# Design review: a minibinder against bacterial SdhE

The starting design is a helical minibinder of 68 residues that lays its first and third helices against the bacterial FAD assembly factor SdhE.

Target sequence: MSRFHNSYYKVLDLTDLKKKTLWQCRRGLWELDAILTPFVENHFQNLDINQQNLLIKLLSYEDIDIFDILVTKKQVDLDNEMTKLVNLILSKHLETTKESI

Starting binder sequence: SIRERLFRRMIKRTKELFRDYRSENDVREFSEDGQRALRIFNIMERNGDKDPELAIEFYRLVRRLKQQ

Computed backbone of the complex, before any changes:
């Protein structure tokens, strides 16, 4: 019964998790969409499970708080692992925008 | 202030997201959160976004709907 679905279920879970994560990237502030959506589209599959969970946690924050973390970089009182993820997100965003300054 | 403008932009976008939610779902099937969000949405459409506490409640309701 469930044994035939184990590996197939794992593939569907990853695909569903990426889709759900992309859905969560639709924010109340477009600056956040512009940073988060390309990051998830291009890099979600390269994150380990801990990084994926940290990203889901970040996306659970309210838009003003995410804005302070990613855009204004104000009041960044984050633990070490979340800081590493935020820095990764910002570095990938910088790579995509460095020629458009 | 910058934060007031961010808040207004956030609420405006949240109303757009709720319109999408409403178009994609049957109102008769709305959860308690969905029904409350609809009532607040209608108040805001009738009276404008003049009550910040009501607007933040609406924002949080719509976020919960997205997480379901």
């Amino acid at each position: 019964m469930s044994r035939f679905h184990n590996s197939y279920y794992k593939v569907l879970d990853l695909t569903d998790l990426k889709k759900k994560t992309l859905w969560q990237c639709r924010r109340g502030l477009w600056e956040l969409d512009a940073i988060l959506t390309p990051f998830v589209e291009n890099h979600f599959q390269n994150l380990d499970i801990n990084q994926q969970n940290l990203l889901i946690k970040l996306l659970s924050y309210e838009d003003i708080d995410i804005f302070d973390i990613l855009v204004t970089k104000k009041q960044v009182d984050l633990d070490n692992e979340m800081t590493k993820l935020v820095n990764l997100i910002l570095s990938k965003h910088l790579e995509t925008t460095k020629e458009s300054i | 202030s910058i934060r007031e403008r961010l808040f207004r932009r956030m609420i405006k976008r949240t109303k757009e997201l709720f319109r999408d939610y409403r178009s994609e779902n049957d109102v008769r099937e709305f959860s308690e959160d969905g029904q409350r969000a609809l009532r607040i949405f209608n108040i805001m459409e009738r009276n404008g976004d003049k009550d910040p506490e009501l607007a933040i409640e609406f924002y949080r309701l719509v976020r919960r709907l997205k997480q379901q």

On helix 1, binder L6 rests against target L29, I64 and F67, and binder M10 against target D63 and I64. Binder R3, R9 and D20 form salt bridges with target D68, E31 and R26, respectively, while binder R13 hydrogen-bonds to the backbone of target R27. On helix 3, binder Y59 and R60 engage the acidic target pair E62 and D63, binder R63 bonds to the backbone of target S60, and binder K66 meets target W23 and Q24.

All structures and binding outcomes here come from computation, and none has been measured. Each variant is built on the incumbent, the best design up to that point, and compared with it.

## 1. R13N and I56R

The predicted effect of R13N with I56R on binding is unfavorable. Binder R13 bonds to the backbone of target R27 and lies against G28, whereas binder I56 has no regular partner. The variant cannot be placed reliably on the target. Asparagine may be too short to replace arginine, but either change could be responsible, and neither is kept.

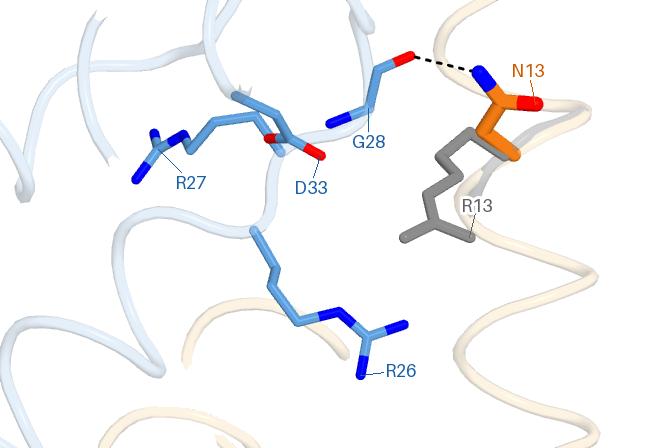
R13N beside target R26, R27, G28 and D33, with the old side chain in gray, the new one in orange and target residues in blue. The close-ups each come from a single predicted structure, whose polar contacts are dashed; the text follows the consensus of the predictions, so the two can differ.

## 2. R39E and R63H

The variant with R39E and R63H shows greatly improved binding in the model. Binder H63 keeps the hydrogen bond to the backbone of target S60 without holding a positive charge near target R27, which plausibly relieves repulsion. Binder L17 gains contact with target R26, and binder K66 trades a backbone partner, target W23, for R26, although it now approaches R27. Binder position 39 has no steady contact before or after, but its contribution cannot be separated. This variant becomes the incumbent.

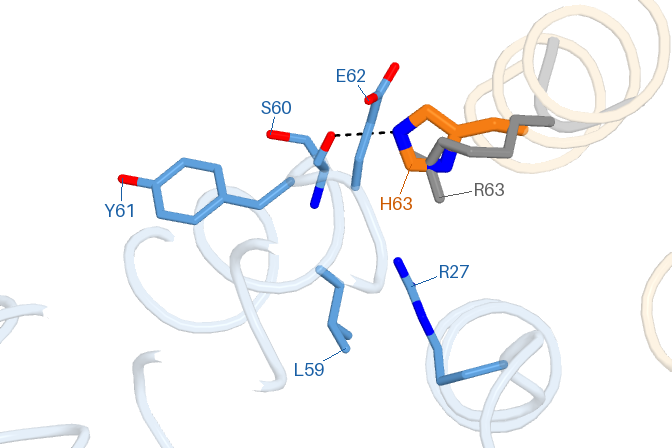
R63H with target R27, L59, S60, Y61 and E62.

## 3. D20W and Y59F

Against the incumbent, D20W with Y59F is predicted to make a far poorer binder. Tryptophan cannot form the salt bridge between binder D20 and target R26, and phenylalanine lacks the hydroxyl available to binder Y59 for bonding to target D63. No dependable arrangement emerges, so these explanations rest on chemistry alone. Both changes are dropped.

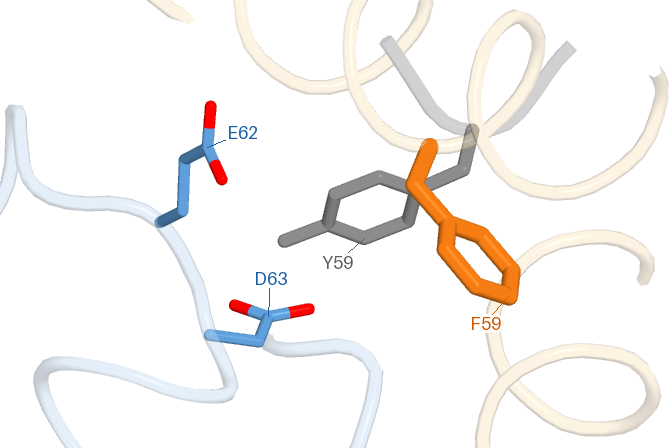
Y59F next to target E62 and D63.

## 4. K66Q

If K66Q were made on this incumbent, binding would probably be severely compromised. Binder K66 lies against target W23 and Q24 and bonds to the backbone of R26, while the glutamine only grazes W23 and R26. Losing that hold appears to outweigh removing a positive charge near target R27, at least in these surroundings. The incumbent stands.

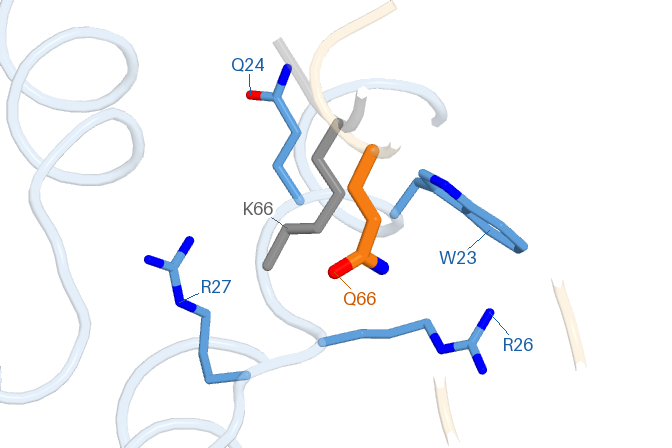
K66Q with target W23, Q24, R26 and R27.

## 5. T14Q and R60G

The computed effect of T14Q with R60G is strongly unfavorable. Binder T14 only brushes target G28, but binder R60 forms a salt bridge with target E62. Glycine gives up that charge and tends to destabilize helices, making it the likelier cause, though the variant's placement is too uncertain to tell. Neither change is retained.

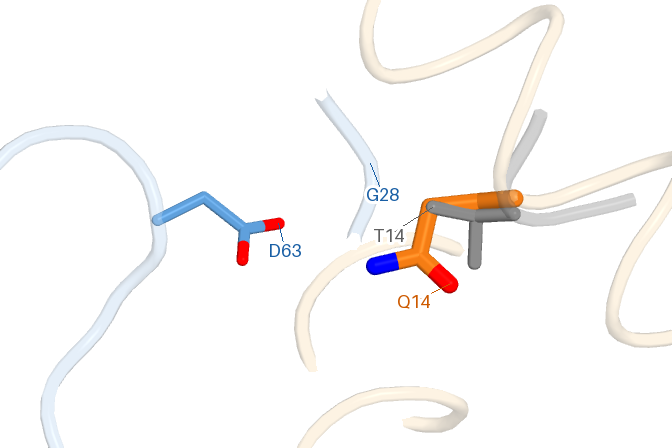
T14Q near target G28 and D63.

## 6. Y59S and Q67Y

The variant with Y59S and Q67Y shows reduced predicted binding. Binder Y67 settles against target W23 and Q24 and bonds to the W23 backbone, where glutamine made only glancing contacts. However, binder S59 loses the tyrosine's packing and hydrogen bonds at target E62 and D63, and binder H63 loses its bond to target S60. The gains seem too small to cover the losses, and the incumbent stays.

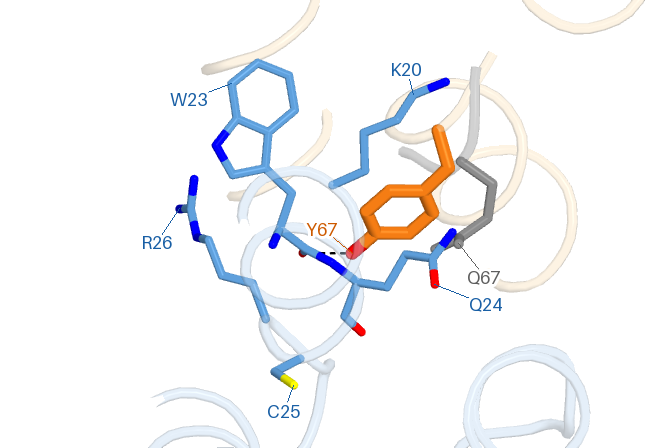
Q67Y with target K20, W23, Q24, C25 and R26, the old binder laid onto the new pose.

## 7. L17I and K66Q

Against the incumbent, L17I with K66Q is predicted to make a better binder. Binder I17 keeps the leucine's contacts with target R26 and R27 and adds W23. Binder Q66 now rests on target W23 and bonds to the backbones of W23 and R26, without the lysine's charge near R27.

K66Q alone does much worse on the same incumbent, so L17I makes the difference when glutamine is present. The branched isoleucine may help seat the target's tryptophan where glutamine can engage it. Both changes are carried forward.

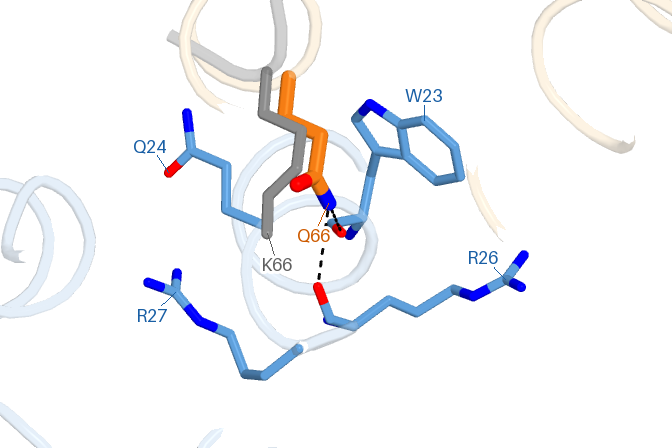
K66Q among target W23, Q24, R26 and R27.

## 8. R3P and R60E

With R3P and R60E, binding would probably be badly weakened. Binder P3 loses the salt bridge to target D68, and binder E60 turns attraction to target E62 into a meeting of negative charges. Binder L6, R9 and M10 also lose some packing, perhaps because proline disturbs the start of helix 1. The pair is discarded.

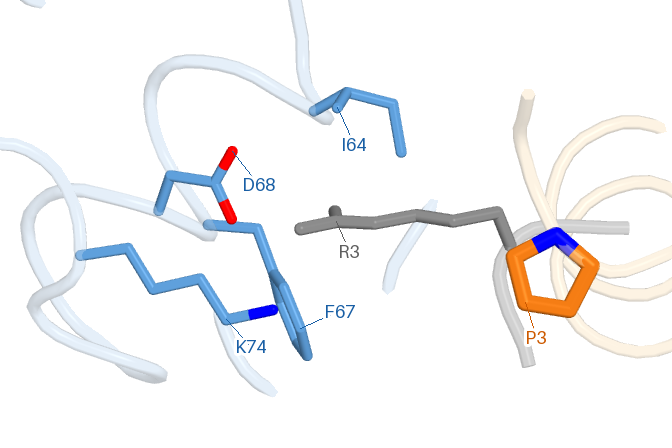
R3P with target I64, F67, D68 and K74.

## 9. H63N and Q66G

The modelled effect of H63N with Q66G is highly unfavorable. Binder N63 lets go of target S60, and binder G66 retains only a main-chain hydrogen bond to target W23. Binder I17 also separates from target W23, R26 and R27, consistent with binder positions 17 and 66 working together. The incumbent is unchanged.

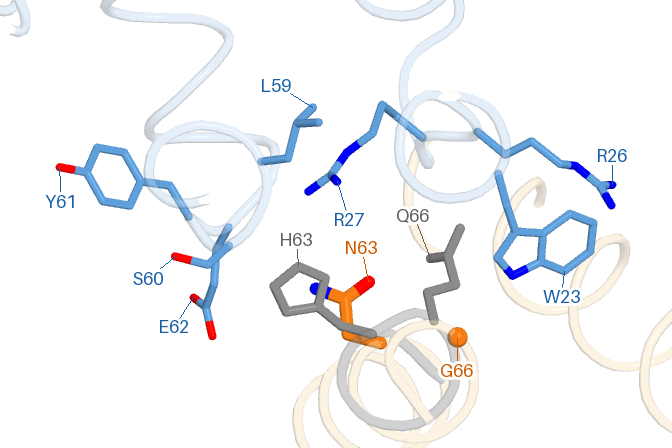
Q66G and H63N with target W23, R26, R27, L59, S60, Y61 and E62.

## 10. Y59H and R60E

The variant with Y59H and R60E shows sharply reduced binding in the prediction. Binder Y59 and R60 normally hold target E62 and D63. Glutamate would be expected to repel that acidic pair, and histidine may not reach the tyrosine's partners, but there is no trustworthy complex to confirm either idea. Neither change is kept.

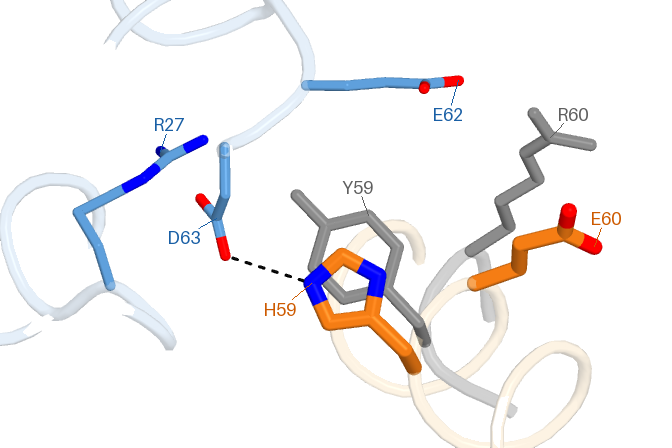
Y59H and R60E beside target R27, E62 and D63.

## 11. R3Y and Q68M

Relative to the incumbent, R3Y with Q68M is predicted to give a much poorer binder. Binder Y3 only skims target D68, where arginine forms a salt bridge, and binder M10 loses contact with target D63. Binder M68 adds a bond from its backbone to target K20, apparently too little to compensate. Both changes are set aside.

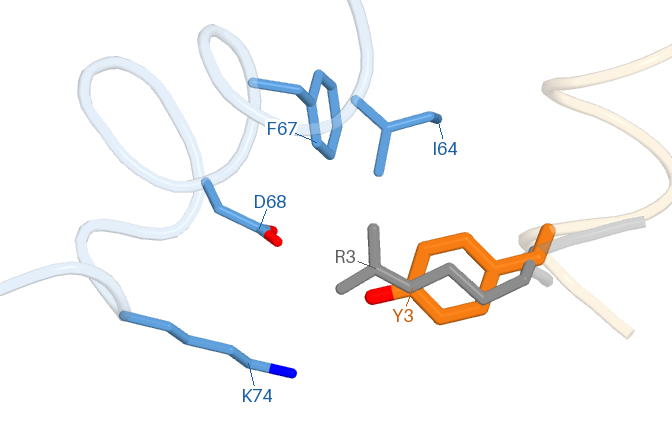
R3Y near target I64, F67, D68 and K74.

## 12. I17Y

If I17Y were made, binding would probably suffer greatly. Binder Y17 gains a hydrogen bond to target W23 but loses contact with R27, and binder Y21 and Q66 both stop packing against that tryptophan. The larger ring seems to crowd out its neighbors, so a new hydrogen bond can accompany a net loss. Isoleucine stays.

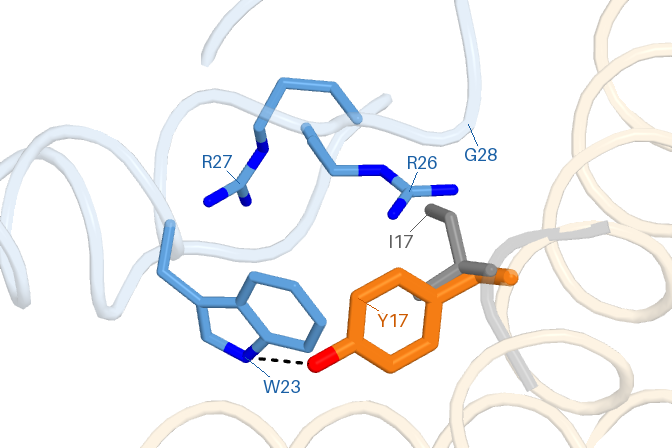
I17Y with target W23, R26, R27 and G28.

## 13. R13Q and R60K

The predicted effect of R13Q with R60K is strongly unfavorable. In the incumbent, binder R13 bonds to the backbone of target R27, runs along G28, L29 and W30, and forms a salt bridge with D33. Glutamine keeps only the G28 contact. Binder K60, though still positive, scarcely reaches target E62. Reach may matter alongside charge, and both arginines remain.

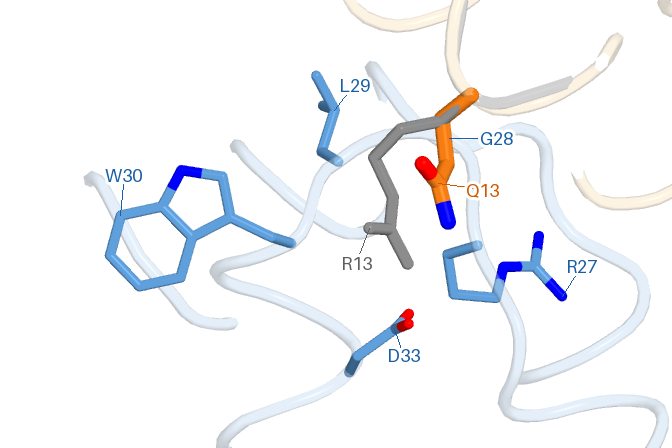
R13Q with target R27, G28, L29, W30 and D33.

## 14. T14K and D20N

The variant with T14K and D20N shows much weaker computed binding. Binder K14 gains a salt bridge to target D63, while neutral binder N20 loses the one to target R26. The bridge from binder R3 to target D68 also disappears, as does the packing of binder Y59 and R60 against target E62. The new ion pair apparently cannot offset this, and the incumbent holds.

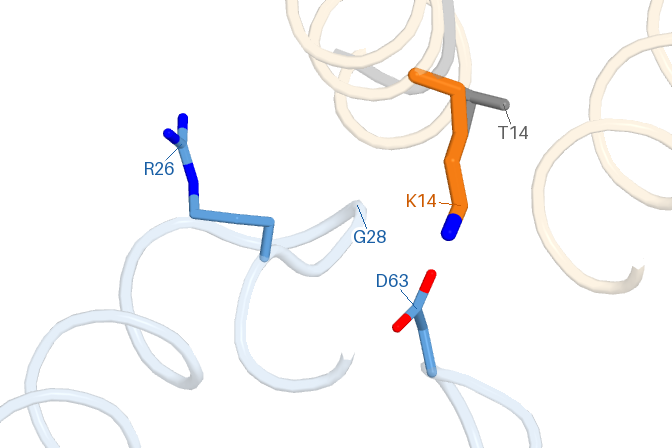
T14K beside target R26, G28 and D63.

## 15. Y21Q and H63F

Against the incumbent, Y21Q with H63F is predicted to yield a far poorer binder. One change removes the ring that binder Y21 sets against target W23. The other puts a side chain incapable of ordinary hydrogen bonding where binder H63 meets target S60. The variant's position is unresolved, leaving the cause open, and it is dropped.

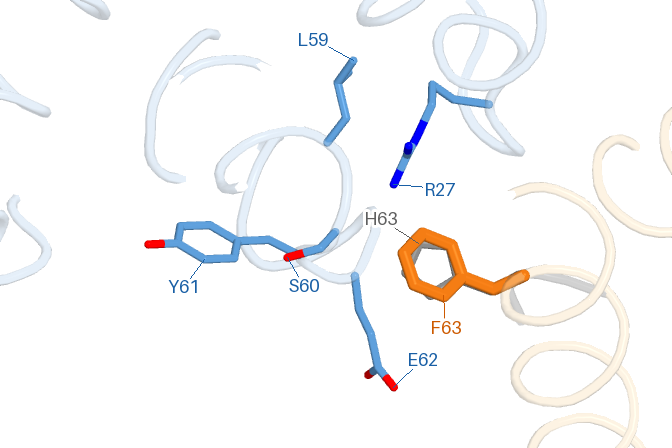
H63F with target R27, L59, S60, Y61 and E62, the variant laid onto the earlier design's pose.

## 16. R13N and H63R

With R13N and H63R, binding would probably be heavily compromised. Binder N13 bonds to the backbone of target G28 but no longer reaches W30 or D33. Binder R63 bonds to the backbone of target L59 instead of S60 and returns a positive charge to the vicinity of R27. Both effects fit earlier variants, though neither is isolated. The incumbent stays.

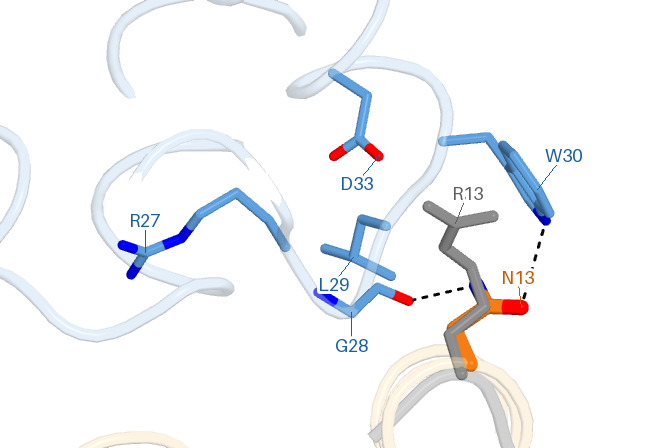
R13N among target R27, G28, L29, W30 and D33.

## 17. D20S and H63M

The computed effect of D20S with H63M is very unfavorable. Serine lacks the charge that pairs binder D20 with target R26, and methionine lacks the polar ring that binder H63 presents to target S60. Either loss could matter, but the model offers no convincing complex to examine. Neither change goes forward.

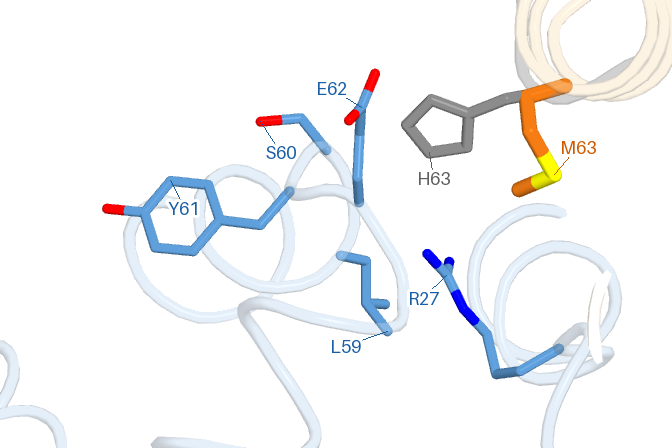
H63M near target R27, L59, S60, Y61 and E62.

## 18. I2E

The I2E variant shows improved predicted binding. Neither side chain at binder position 2 makes lasting contact with the target. Binder L6 and M10 gain contact with target I64, but they also do so in variants 13 and 14, so contacts alone do not explain the gain. Glutamate may simply suit an exposed site at the positive end of the helix dipole. This variant becomes the incumbent.

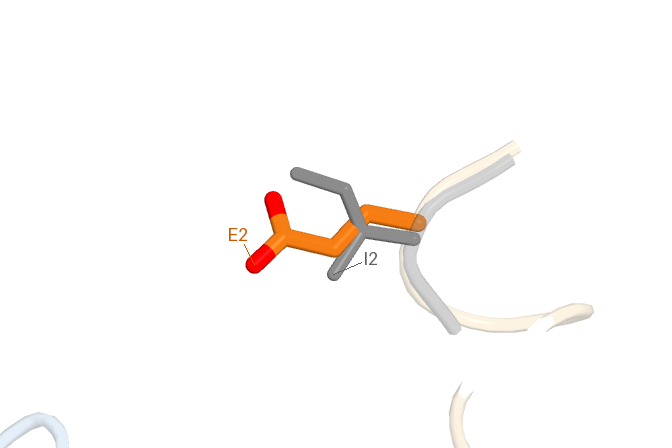
I2E, with no target residue near enough to be drawn.

## 19. L6D and L65D

Against the incumbent, L6D with L65D is predicted to make a far poorer binder. Binder D6 hardly meets target L29, I64 and F67, the hydrophobic patch that leucine covers, and binder M10 loses target I64. Binder D65 gives up only a faint contact with target W23. A charge facing the nonpolar patch is the likelier cause, although either aspartate could weaken its helix. Both changes are discarded.

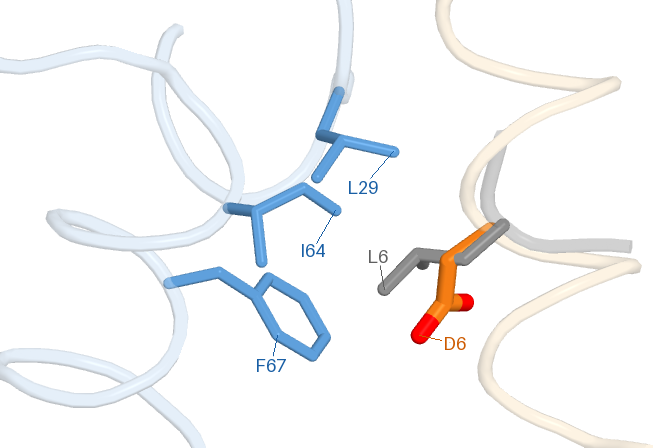
L6D facing target L29, I64 and F67.

## The final design

The best design is variant 18, which carries I2E, L17I, R39E, R63H and K66Q. It is predicted to bind far better than the starting design, and its interface is modelled with confidence.

Final binder sequence: SERERLFRRMIKRTKEIFRDYRSENDVREFSEDGQRALEIFNIMERNGDKDPELAIEFYRLVHRLQQQ

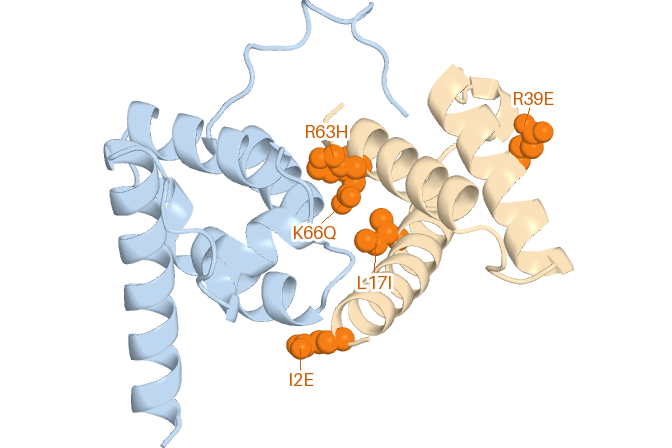
The whole final complex, with the target in pale blue, the binder in pale orange and side chains that differ from the start as orange spheres.

## What this target wants from a binder

Along helix 1, the predictions favor nonpolar side chains at binder L6 and M10, covering the patch around target L29 and I64. Complementary charges flank them: binder R3, R9 and R13 meet target D68, E31 and D33, and binder D20 meets target R26. Away from the interface, glutamate is preferred to isoleucine at binder position 2.

Along helix 3, they favor binder Y59 and R60 against target E62 and D63, and a polar ring, binder H63, at target S60. Target W23 is best served by binder I17, Y21 and Q66 together, with that glutamine favored alongside I17 but not L17. Most of these preferences are inferred from paired changes, and those for binder R9 and M10 from contacts alone.

The predictions argue against an acid at binder position 6 or 60, an arginine at 63, a bulky ring at 17, and shorter side chains at 13 or 59. They also discourage giving up an established salt bridge or packing contact to gain a new polar bond.